# Editing an antibody Fv against a bacterial Roadblock/LC7 domain-containing protein

The starting design is an antibody Fv whose loops sit against a helix and neighboring strands of a bacterial Roadblock/LC7 domain-containing protein.

Target: MQTLIEDIFAISNDIRYVAVYRDGQLTSTERPGLDNASASESDKYEELIVNPAILTLATQRGNIDCGGCRFILIRYGNFFQYIAPIRGGHISVGIQPLPSP

Starting design: VH: QVQLVQSGGEVKKPGASVKVSCKASGYSLDDQLFSWVRQAPGQGLEWMGWILKGFELIKYAQKVQGRVSMTIDTHTSTANMELRSLRSDDTAVYYCAKNNPFGPIDNQENMKHVWGQGTTVTVSS VL: DVVMTQSPLSLPVTLGQPASISCRSSQSLLRSGSNNYLSWFQQRPGQSPRRLIYKASNRDSGVPDRFSGSGSGTDFTLKISRVEAEDVGVYYCMQNVQSRRTFGGGTKVEIK

Predicted starting complex, target first:
């Protein structure tokens, strides 16, 4: 799980948060030095309640006649949240493009 | 078997634009990292940029920043690279490539790094 | 941008003998968890490049086991244990530790 989180962060410096939930285990990491760091309880609520519920509903709808759900991308006001199913859980990626120097 | 098939070669004048297309078969494009790499005659490989549509992220090499645009058309399963304000030193073979950026989640087949056949762009006055 | 320096620029080799190609980066490619984000590519004459090695030491599918990668931090090596005629071509290292990827200048492998 930690190797996967590192590989995802290596895609781009714009990735600020990665979480993997699998088989009842939640592992998450934030890129240090960002403003507005979330509280650990809100991360647990998001990854244990909100994202599984959203993904379950989209997957159930997609399985009817849309070829399932491959991922969900949410445009929040200040960043993107990418959520994708994996065997036994999901991955979640917080993406916030920063101005290039 | 995934293949990337690129558009045909082009001859352009300085100041023009070129659009190179890269059509993928077999996989969806929006969860793959698409990269563009060029190679001037007799020279090495030069990375130009990548696009990952599913993350809404694009990154360009410093040298071409401001002149290049990369897009994914999921309807036609096509990645496109446009290079504007062409100069003679943009003469090169342009390659597209793709890979799965998520590493080994459960399936090593998604680790493959696939290249197109290349598109020759010649910029001459 | 991370500068990648390869040596040698040209490497004449004898069939059946080993070959070794060096790559050095201007910044560490090592990240936590012991992963080094360096790839090796092969380009045979007249062909598109192909990736041989990712994360410094992992072979891609279908790559012969005579190819091996090693190194950590800023110094990396690609080895071919027994060079075959089909191994002629130019070899490139590339870093993907930064969003803006960069290639080394290439090492041309030729049969003596």
């Amino acid at each position: 799980m930690q190797t996967l989180i590192e590989d995802i962060f290596a895609i781009s410096n714009d990735i600020r948060y990665v979480a993997v939930y699998r088989d009842g285990q939640l592992t998450s990491t934030e890129r240090p030095g960002l403003d507005n760091a979330s509280a650990s309880e809100s991360d647990k609520y998001e990854e244990l309640i909100v994202n599984p519920a959203i993904l379950t509903l989209a997957t159930q709808r997609g399985n009817i006649d849309c070829g399932g759900c491959r991922f969900i991308l949410i445009r929040y006001g200040n960043f993107f949240q990418y959520i994708a199913p994996i065997r036994g859980g999901h991955i979640s990626v917080g993406i916030q493009p920063l101005p290039s120097p | 078997q995934v293949q990337l098939v690129q558009s045909g070669g082009e001859v352009k004048k300085p100041g023009a634009s070129v659009k190179v297309s890269c059509k993928a078969s077999g996989y969806s494009l929006d969860d793959q990292l698409f990269s563009w790499v060029r190679q001037a005659p007799g020279q090495g490989l030069e990375w130009m940029g990548w696009i990952l549509k599913g993350f809404e992220l694009i990154k360009y090499a410093q040298k071409v920043q401001g002149r290049v645009s990369m897009t994914i058309d999921t309807h036609t399963s096509t990645a496109n690279m446009e290079l504007r304000s062409l100069r003679s030193d943009d003469t090169a073979v342009y390659y597209c490539a793709k890979n799965n950026p998520f590493g080994p989640i459960d399936n090593q087949e998604n680790m493959k790094h696939v290249w197109g056949q290349g598109t020759t762009v010649t910029v001459s006055s | 941008d991370v500068v990648m320096t390869q040596s040698p620029l040209s490497l004449p080799v004898t069939l059946g003998q080993p070959a070794s190609i060096s790559c050095r980066s201007s910044q560490s490619l090592l990240r936590s968890g012991s992963n080094n984000y360096l790839s090796w590519f092969q380009q045979r004459p007249g062909q598109s490049p192909r990736r041989l090695i990712y994360k410094a030491s992992n072979r891609d599918s279908g790559v012969p086991d005579r190819f091996s990668g090693s190194g950590s931090g800023t110094d990396f090596t690609l080895k071919i244990s027994r060079v075959e005629a089909e191994d002629v071509g130019v070899y490139y290292c590339m870093q993907n530790v930064q969003s803006r990827r960069t290639f080394g200048g290439g090492t041309k492998v030729e049969i003596k």

Binder residues are marked HC (heavy chain) or LC (light chain) and numbered sequentially along each chain. HC F55, F102 and I105 cover a largely hydrophobic target surface that includes L4, I8, Y82 and V93. LC N35, Y37 and K55 make polar contacts with target E6 and D7 on the helix. All structures and binding outcomes here are predictions, not measurements.

## Trial 1: HC M to Y at position 111

Q: HC M111, in CDR-H3, has no stable target contact. Does tyrosine change anything?

A: The prediction is essentially unchanged, and the edit is set aside. Tyrosine does not engage the target either, which probably explains the tie.

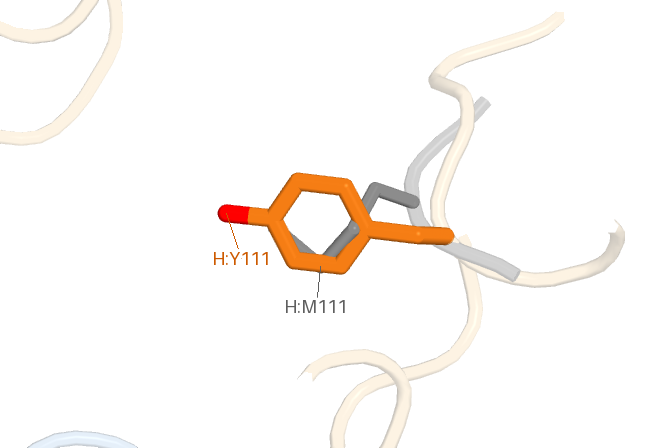
HC M to Y at position 111, old side chain gray and new orange, with no target residue (blue in other close-ups) near enough to draw. Throughout, dashed lines are the polar contacts of just the one model drawn; some don't hold up in repeat predictions, and the text doesn't count them.

## Trial 2: HC F to L at position 55, HC E to G at position 56

Q: In CDR-H2, HC F55 lies against target I15, Y82, V93 and I95, and HC E56 against L73 and F80. How do leucine and glycine fare?

A: The pair is computed to be unfavorable. No reliable bound arrangement emerges, so lost hydrophobic coverage is only a possible cause.

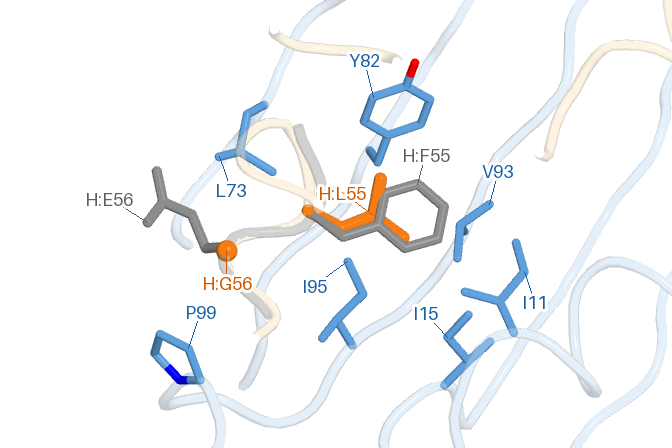
HC F to L at position 55 and E to G at position 56, near target L73, Y82 and I95.

## Trial 3: HC P to M at position 101, LC Q to S at position 98

Q: HC P101 rests on target I11, while LC Q98 grazes target N13. What follows from methionine and serine?

A: The edits are predicted to be severely damaging, and the binder cannot be placed with confidence. Proline may shape CDR-H3, but neither edit is tested alone.

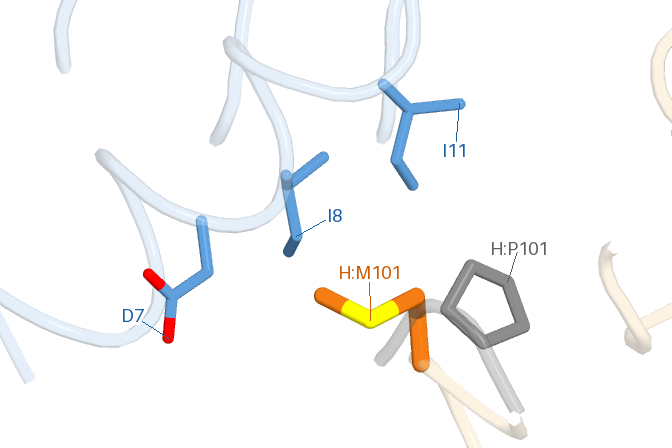
HC P to M at position 101, near target D7, I8 and I11.

## Trial 4: HC E to M at position 56, HC M to Y at position 111

Q: HC E56 touches target L73 and F80, and HC M111 has no steady partner. What do methionine and tyrosine do together?

A: The modelled interface improves, making this the best design so far. HC M56 packs against target L73, while HC Y111 stays unengaged. Since tyrosine alone was neutral, methionine probably supplies the gain by removing a charge from a hydrophobic patch.

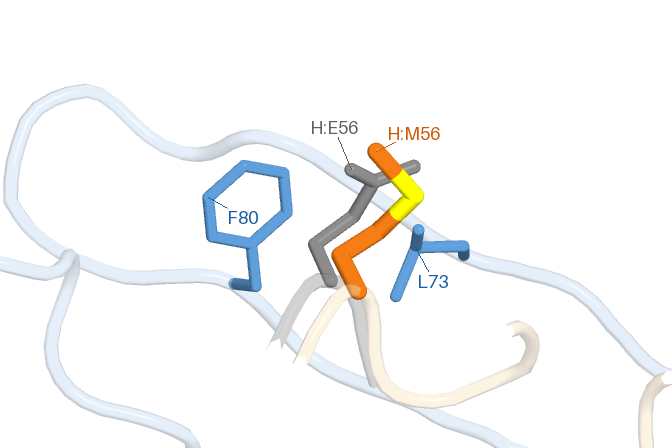
HC E to M at position 56, with target L73 and F80.

## Trial 5: HC G to H at position 54

Q: HC G54 only brushes target F71, L73 and Y82. What does histidine do here?

A: The edit is computed to be unfavorable and is dropped. Histidine contacts target F71 and hydrogen-bonds to Y82, but HC D30 loses its packing with target F71. The ring may crowd its neighbors.

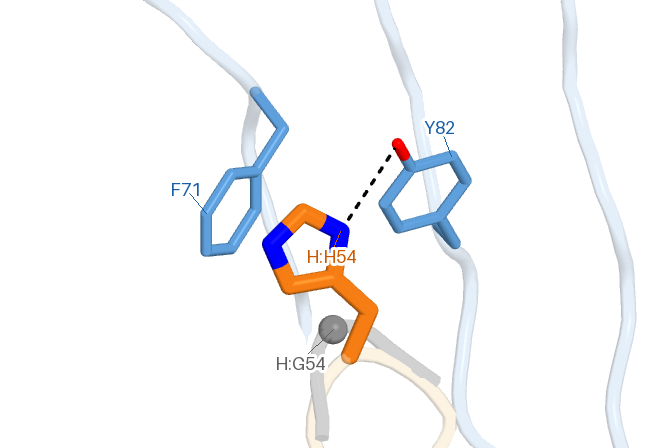
HC G to H at position 54, with target F71 and Y82.

## Trial 6: HC D to E at position 31

Q: HC D31, in CDR-H1, forms a salt bridge with target R70. Does a longer acid matter?

A: Glutamate is predicted to be advantageous and is kept. It retains the bridge and adds packing with target R70 and F71, although HC D30 loses its own bridge. The extra methylene likely provides useful reach.

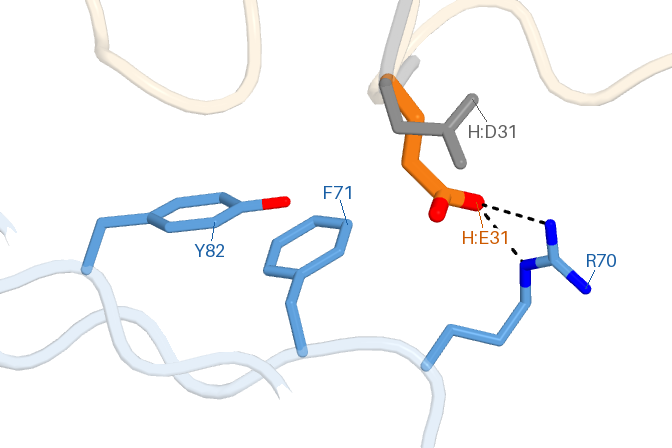
HC D to E at position 31, with target R70, F71 and Y82.

## Trial 7: HC G to A at position 54, LC R to F at position 31

Q: HC G54 skims target F71, L73 and Y82, while LC R31, in CDR-L1, has no lasting contact. How do alanine and phenylalanine compare?

A: Together they are computed to be favorable, and both carry forward. HC A54 sits against target F71 and Y82, and LC F31 against target E6 and F9. HC E31 also gains a hydrogen bond to target Y82. Added nonpolar packing at either site could explain the result.

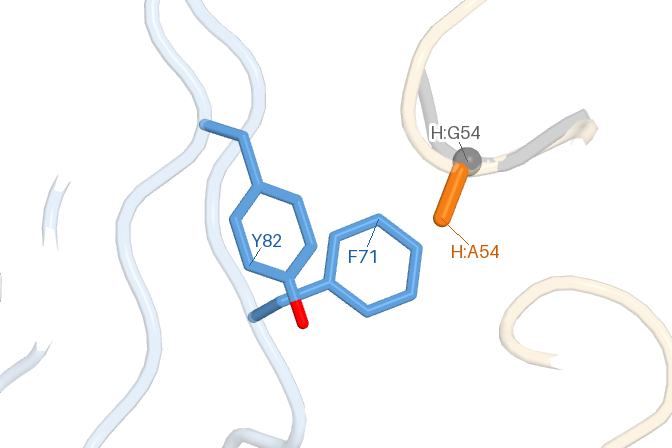
HC G to A at position 54, with target F71 and Y82.

## Trial 8: HC A to K at position 54, LC K to R at position 55

Q: HC A54 contacts target F71 and Y82, and LC K55 forms a salt bridge with target D7. What about lysine and arginine?

A: The modelled interface deteriorates, so neither stays. Both keep their partners and add contacts, but HC E31 loses target F71 and Y82, and HC F102 also loses Y82. As with histidine, bulk at HC position 54 may displace neighbors.

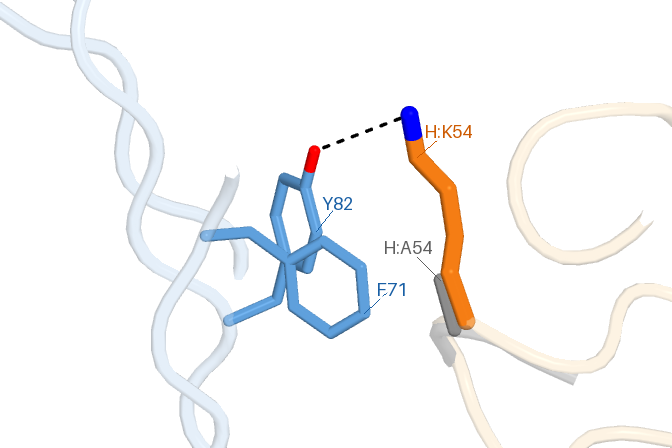
HC A to K at position 54, with target F71 and Y82.

## Trial 9: LC Y to D at position 37, LC S to A at position 99

Q: LC Y37 covers target E6, D7 and A10, hydrogen-bonding to D7. LC S99 hydrogen-bonds to target S12 and N13. How do aspartate and alanine fare?

A: This pair is predicted to be damaging and is discarded. Aspartate hardly reaches target A10, and alanine merely packs against S12. Lost hydrogen bonds, and an acid facing an acidic helix, are plausible causes.

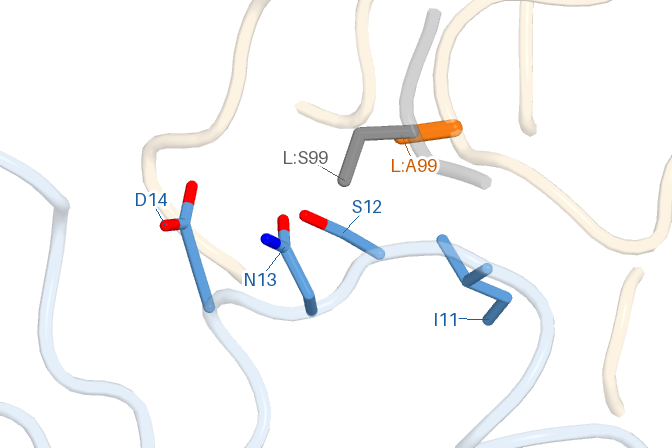
LC S to A at position 99, near target S12 and N13.

## Trial 10: LC G to S at position 33

Q: LC G33 has no consistent target contact in the best design so far. Does serine make a difference?

A: Serine is predicted to be tolerated, without gain, so glycine stays. It finds no steady partner either, the likely reason little changes.

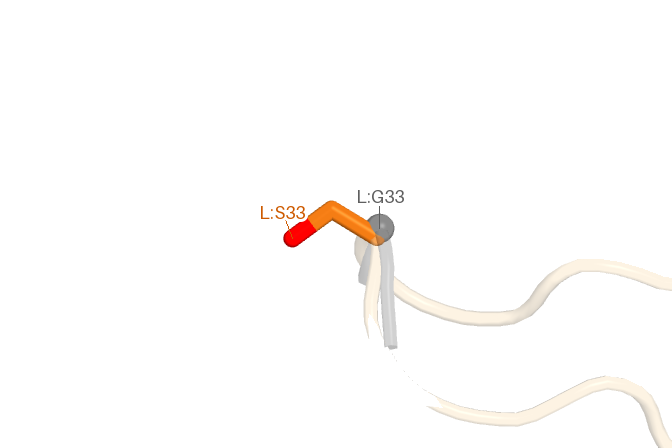
LC G to S at position 33, with no target residue close enough to draw.

## Trial 11: HC F to M at position 55, LC Y to H at position 37

Q: HC F55 contacts target I15, Y82, V93 and I95, and LC Y37 contacts target E6, D7 and A10. What do methionine and histidine bring?

A: The modelled interface holds about level, and neither is adopted. Methionine keeps all but target I15, which HC L57 picks up. Histidine loses target D7 but hydrogen-bonds to E6. These exchanges may balance out.

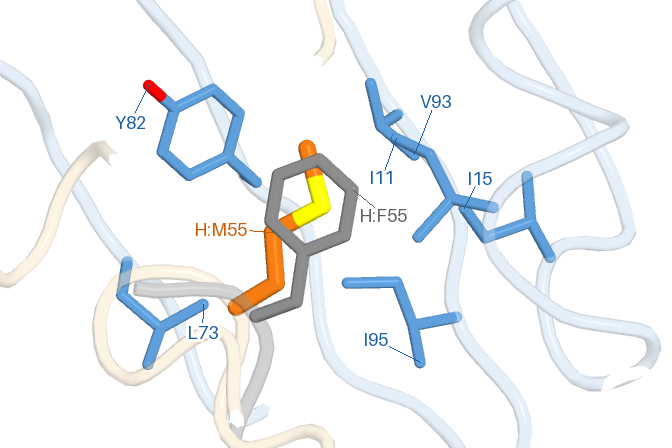
HC F to M at position 55, near target I15, Y82, V93 and I95.

## Trial 12: LC N to G at position 96, LC S to T at position 99

Q: In CDR-L3, LC N96 grazes target A10, and LC S99 hydrogen-bonds to target S12 and N13. What happens with glycine and threonine?

A: The pair is computed to be neutral and is not kept. Glycine remains marginal, while threonine packs against target S12 and still bonds to N13. Its hydroxyl probably preserves serine's role.

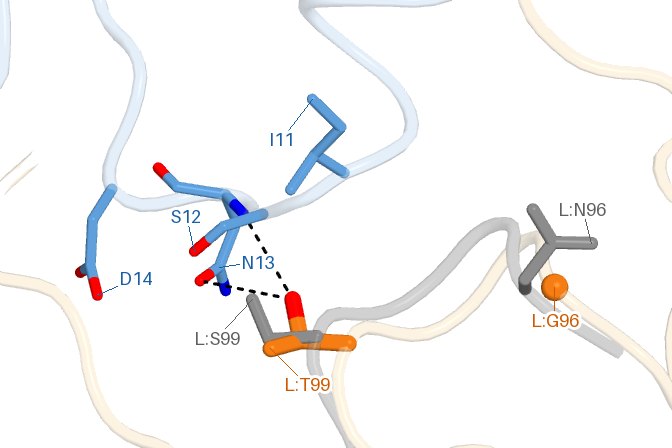
LC S to T at position 99 and N to G at position 96, with target S12 and N13.

## Trial 13: HC L to G at position 33, HC D to M at position 106

Q: HC L33 lightly touches target I11, as HC D106 does target I86. How do glycine and methionine fare?

A: The modelled interface deteriorates sharply, and both are dropped. Glycine has no stable contact, methionine makes only glancing ones, and the links from HC D30 to target R70 and HC E31 to target Y82 vanish. These contacts hardly explain so large a decline; altered loop shape might.

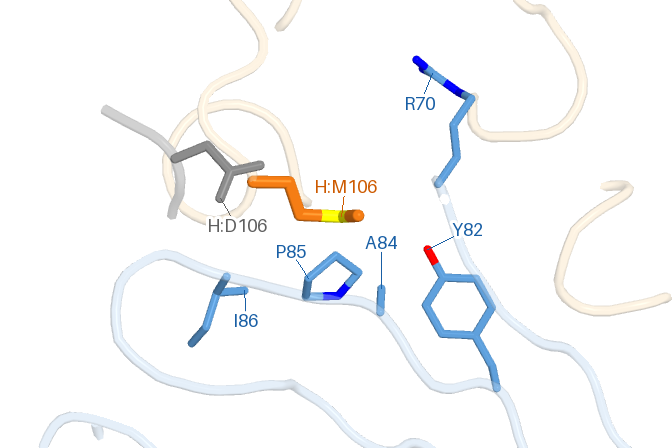
HC D to M at position 106, near target R70, Y82, P85 and I86.

## Trial 14: LC N to D at position 35, LC Y to H at position 37

Q: LC N35 hydrogen-bonds to target E6, and LC Y37 lies across target E6, D7 and A10. What follows from aspartate and histidine?

A: The combination is computed to be unfavorable and is left behind. Aspartate puts a negative charge beside target E6, and histidine retains only A10. Histidine was tolerated in another pairing, so charge repulsion is the likelier cause.

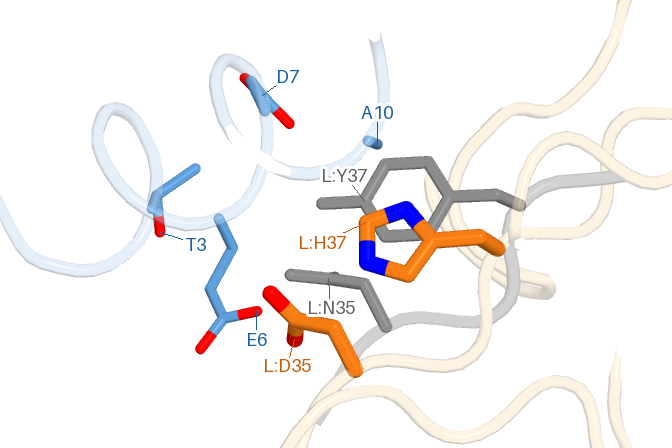
LC Y to H at position 37 and N to D at position 35, near target E6, D7 and A10.

## Trial 15: HC F to P at position 55, HC L to I at position 57

Q: HC F55 covers target I15, Y82, V93 and I95, while HC L57 meets target D14, I95 and P97. How do proline and isoleucine compare?

A: They are predicted to be highly damaging and are rejected. Proline keeps only target Y82 and I95, isoleucine shifts to target S12 and I15, and HC A54 loses target Y82. Proline may distort CDR-H2, though isoleucine could contribute.

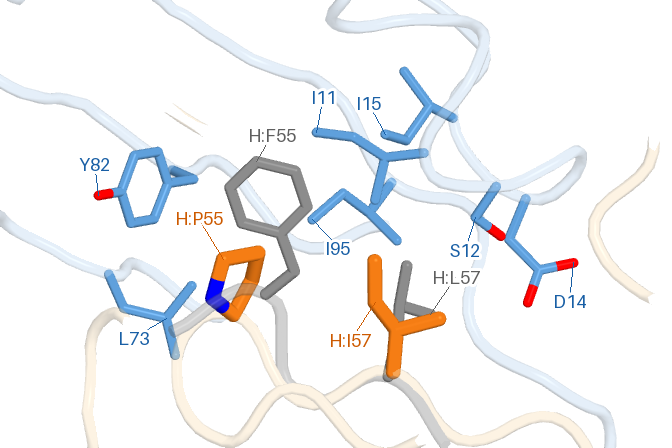
HC F to P at position 55 and L to I at position 57, near target S12, I15, Y82 and I95.

## Trial 16: HC E to T at position 31, HC M to G at position 56

Q: HC E31 touches target F71 and hydrogen-bonds to Y82. HC M56 now rests on both target L73 and F80. What do threonine and glycine do?

A: The modelled interface deteriorates, and neither is retained. Threonine keeps target F71 without the hydrogen bond, and glycine makes no steady contact. Either loss could be responsible.

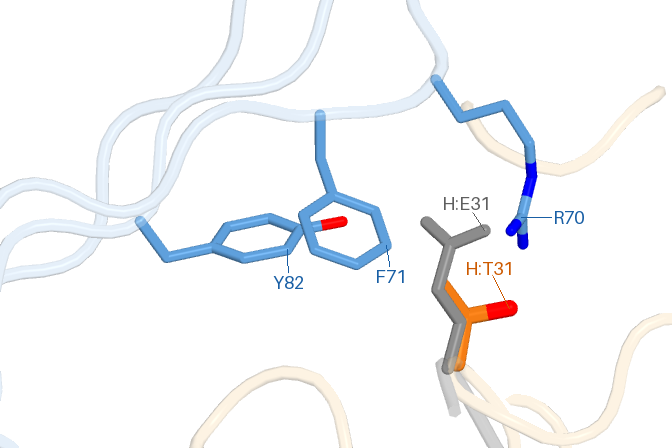
HC E to T at position 31, with target R70, F71 and Y82.

## The final design

The overall best comes from trial 7: VH: QVQLVQSGGEVKKPGASVKVSCKASGYSLDEQLFSWVRQAPGQGLEWMGWILKAFMLIKYAQKVQGRVSMTIDTHTSTANMELRSLRSDDTAVYYCAKNNPFGPIDNQENYKHVWGQGTTVTVSS VL: DVVMTQSPLSLPVTLGQPASISCRSSQSLLFSGSNNYLSWFQQRPGQSPRRLIYKASNRDSGVPDRFSGSGSGTDFTLKISRVEAEDVGVYYCMQNVQSRRTFGGGTKVEIK

It carries HC E31, A54, M56 and Y111, plus LC F31. It is computed to be far more favorable than the start, with moderate confidence in the predicted interface.

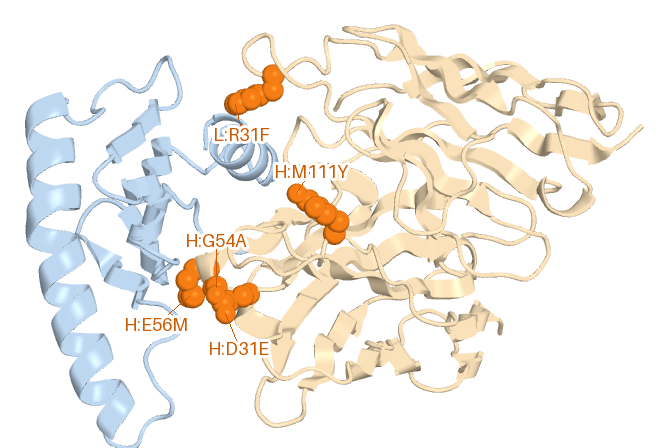
The final complex, target pale blue and binder pale orange, with side chains that differ from the start as orange spheres.

## What this target wants from a binder

Over the target's strands, the predictions favor hydrophobic CDR-H2 side chains: phenylalanine or perhaps methionine at HC 55, methionine at HC 56, and a small residue such as alanine at HC 54. Glutamate at HC 31 reaches target F71 and Y82, while HC P101, F102 and I105 cover the helix's nonpolar face.

Along the helix's acidic side and the following loop, they favor aromatics at LC 31 and 37, a neutral hydrogen-bond donor at LC 35, lysine at LC 55 and a hydroxyl at LC 99.

They disfavor bulk at HC 54. On evidence from paired edits only, they also caution against acids at LC 35 or 37, proline at HC 55, glycine at HC 56, and replacing HC P101 or the pair HC L33 and D106.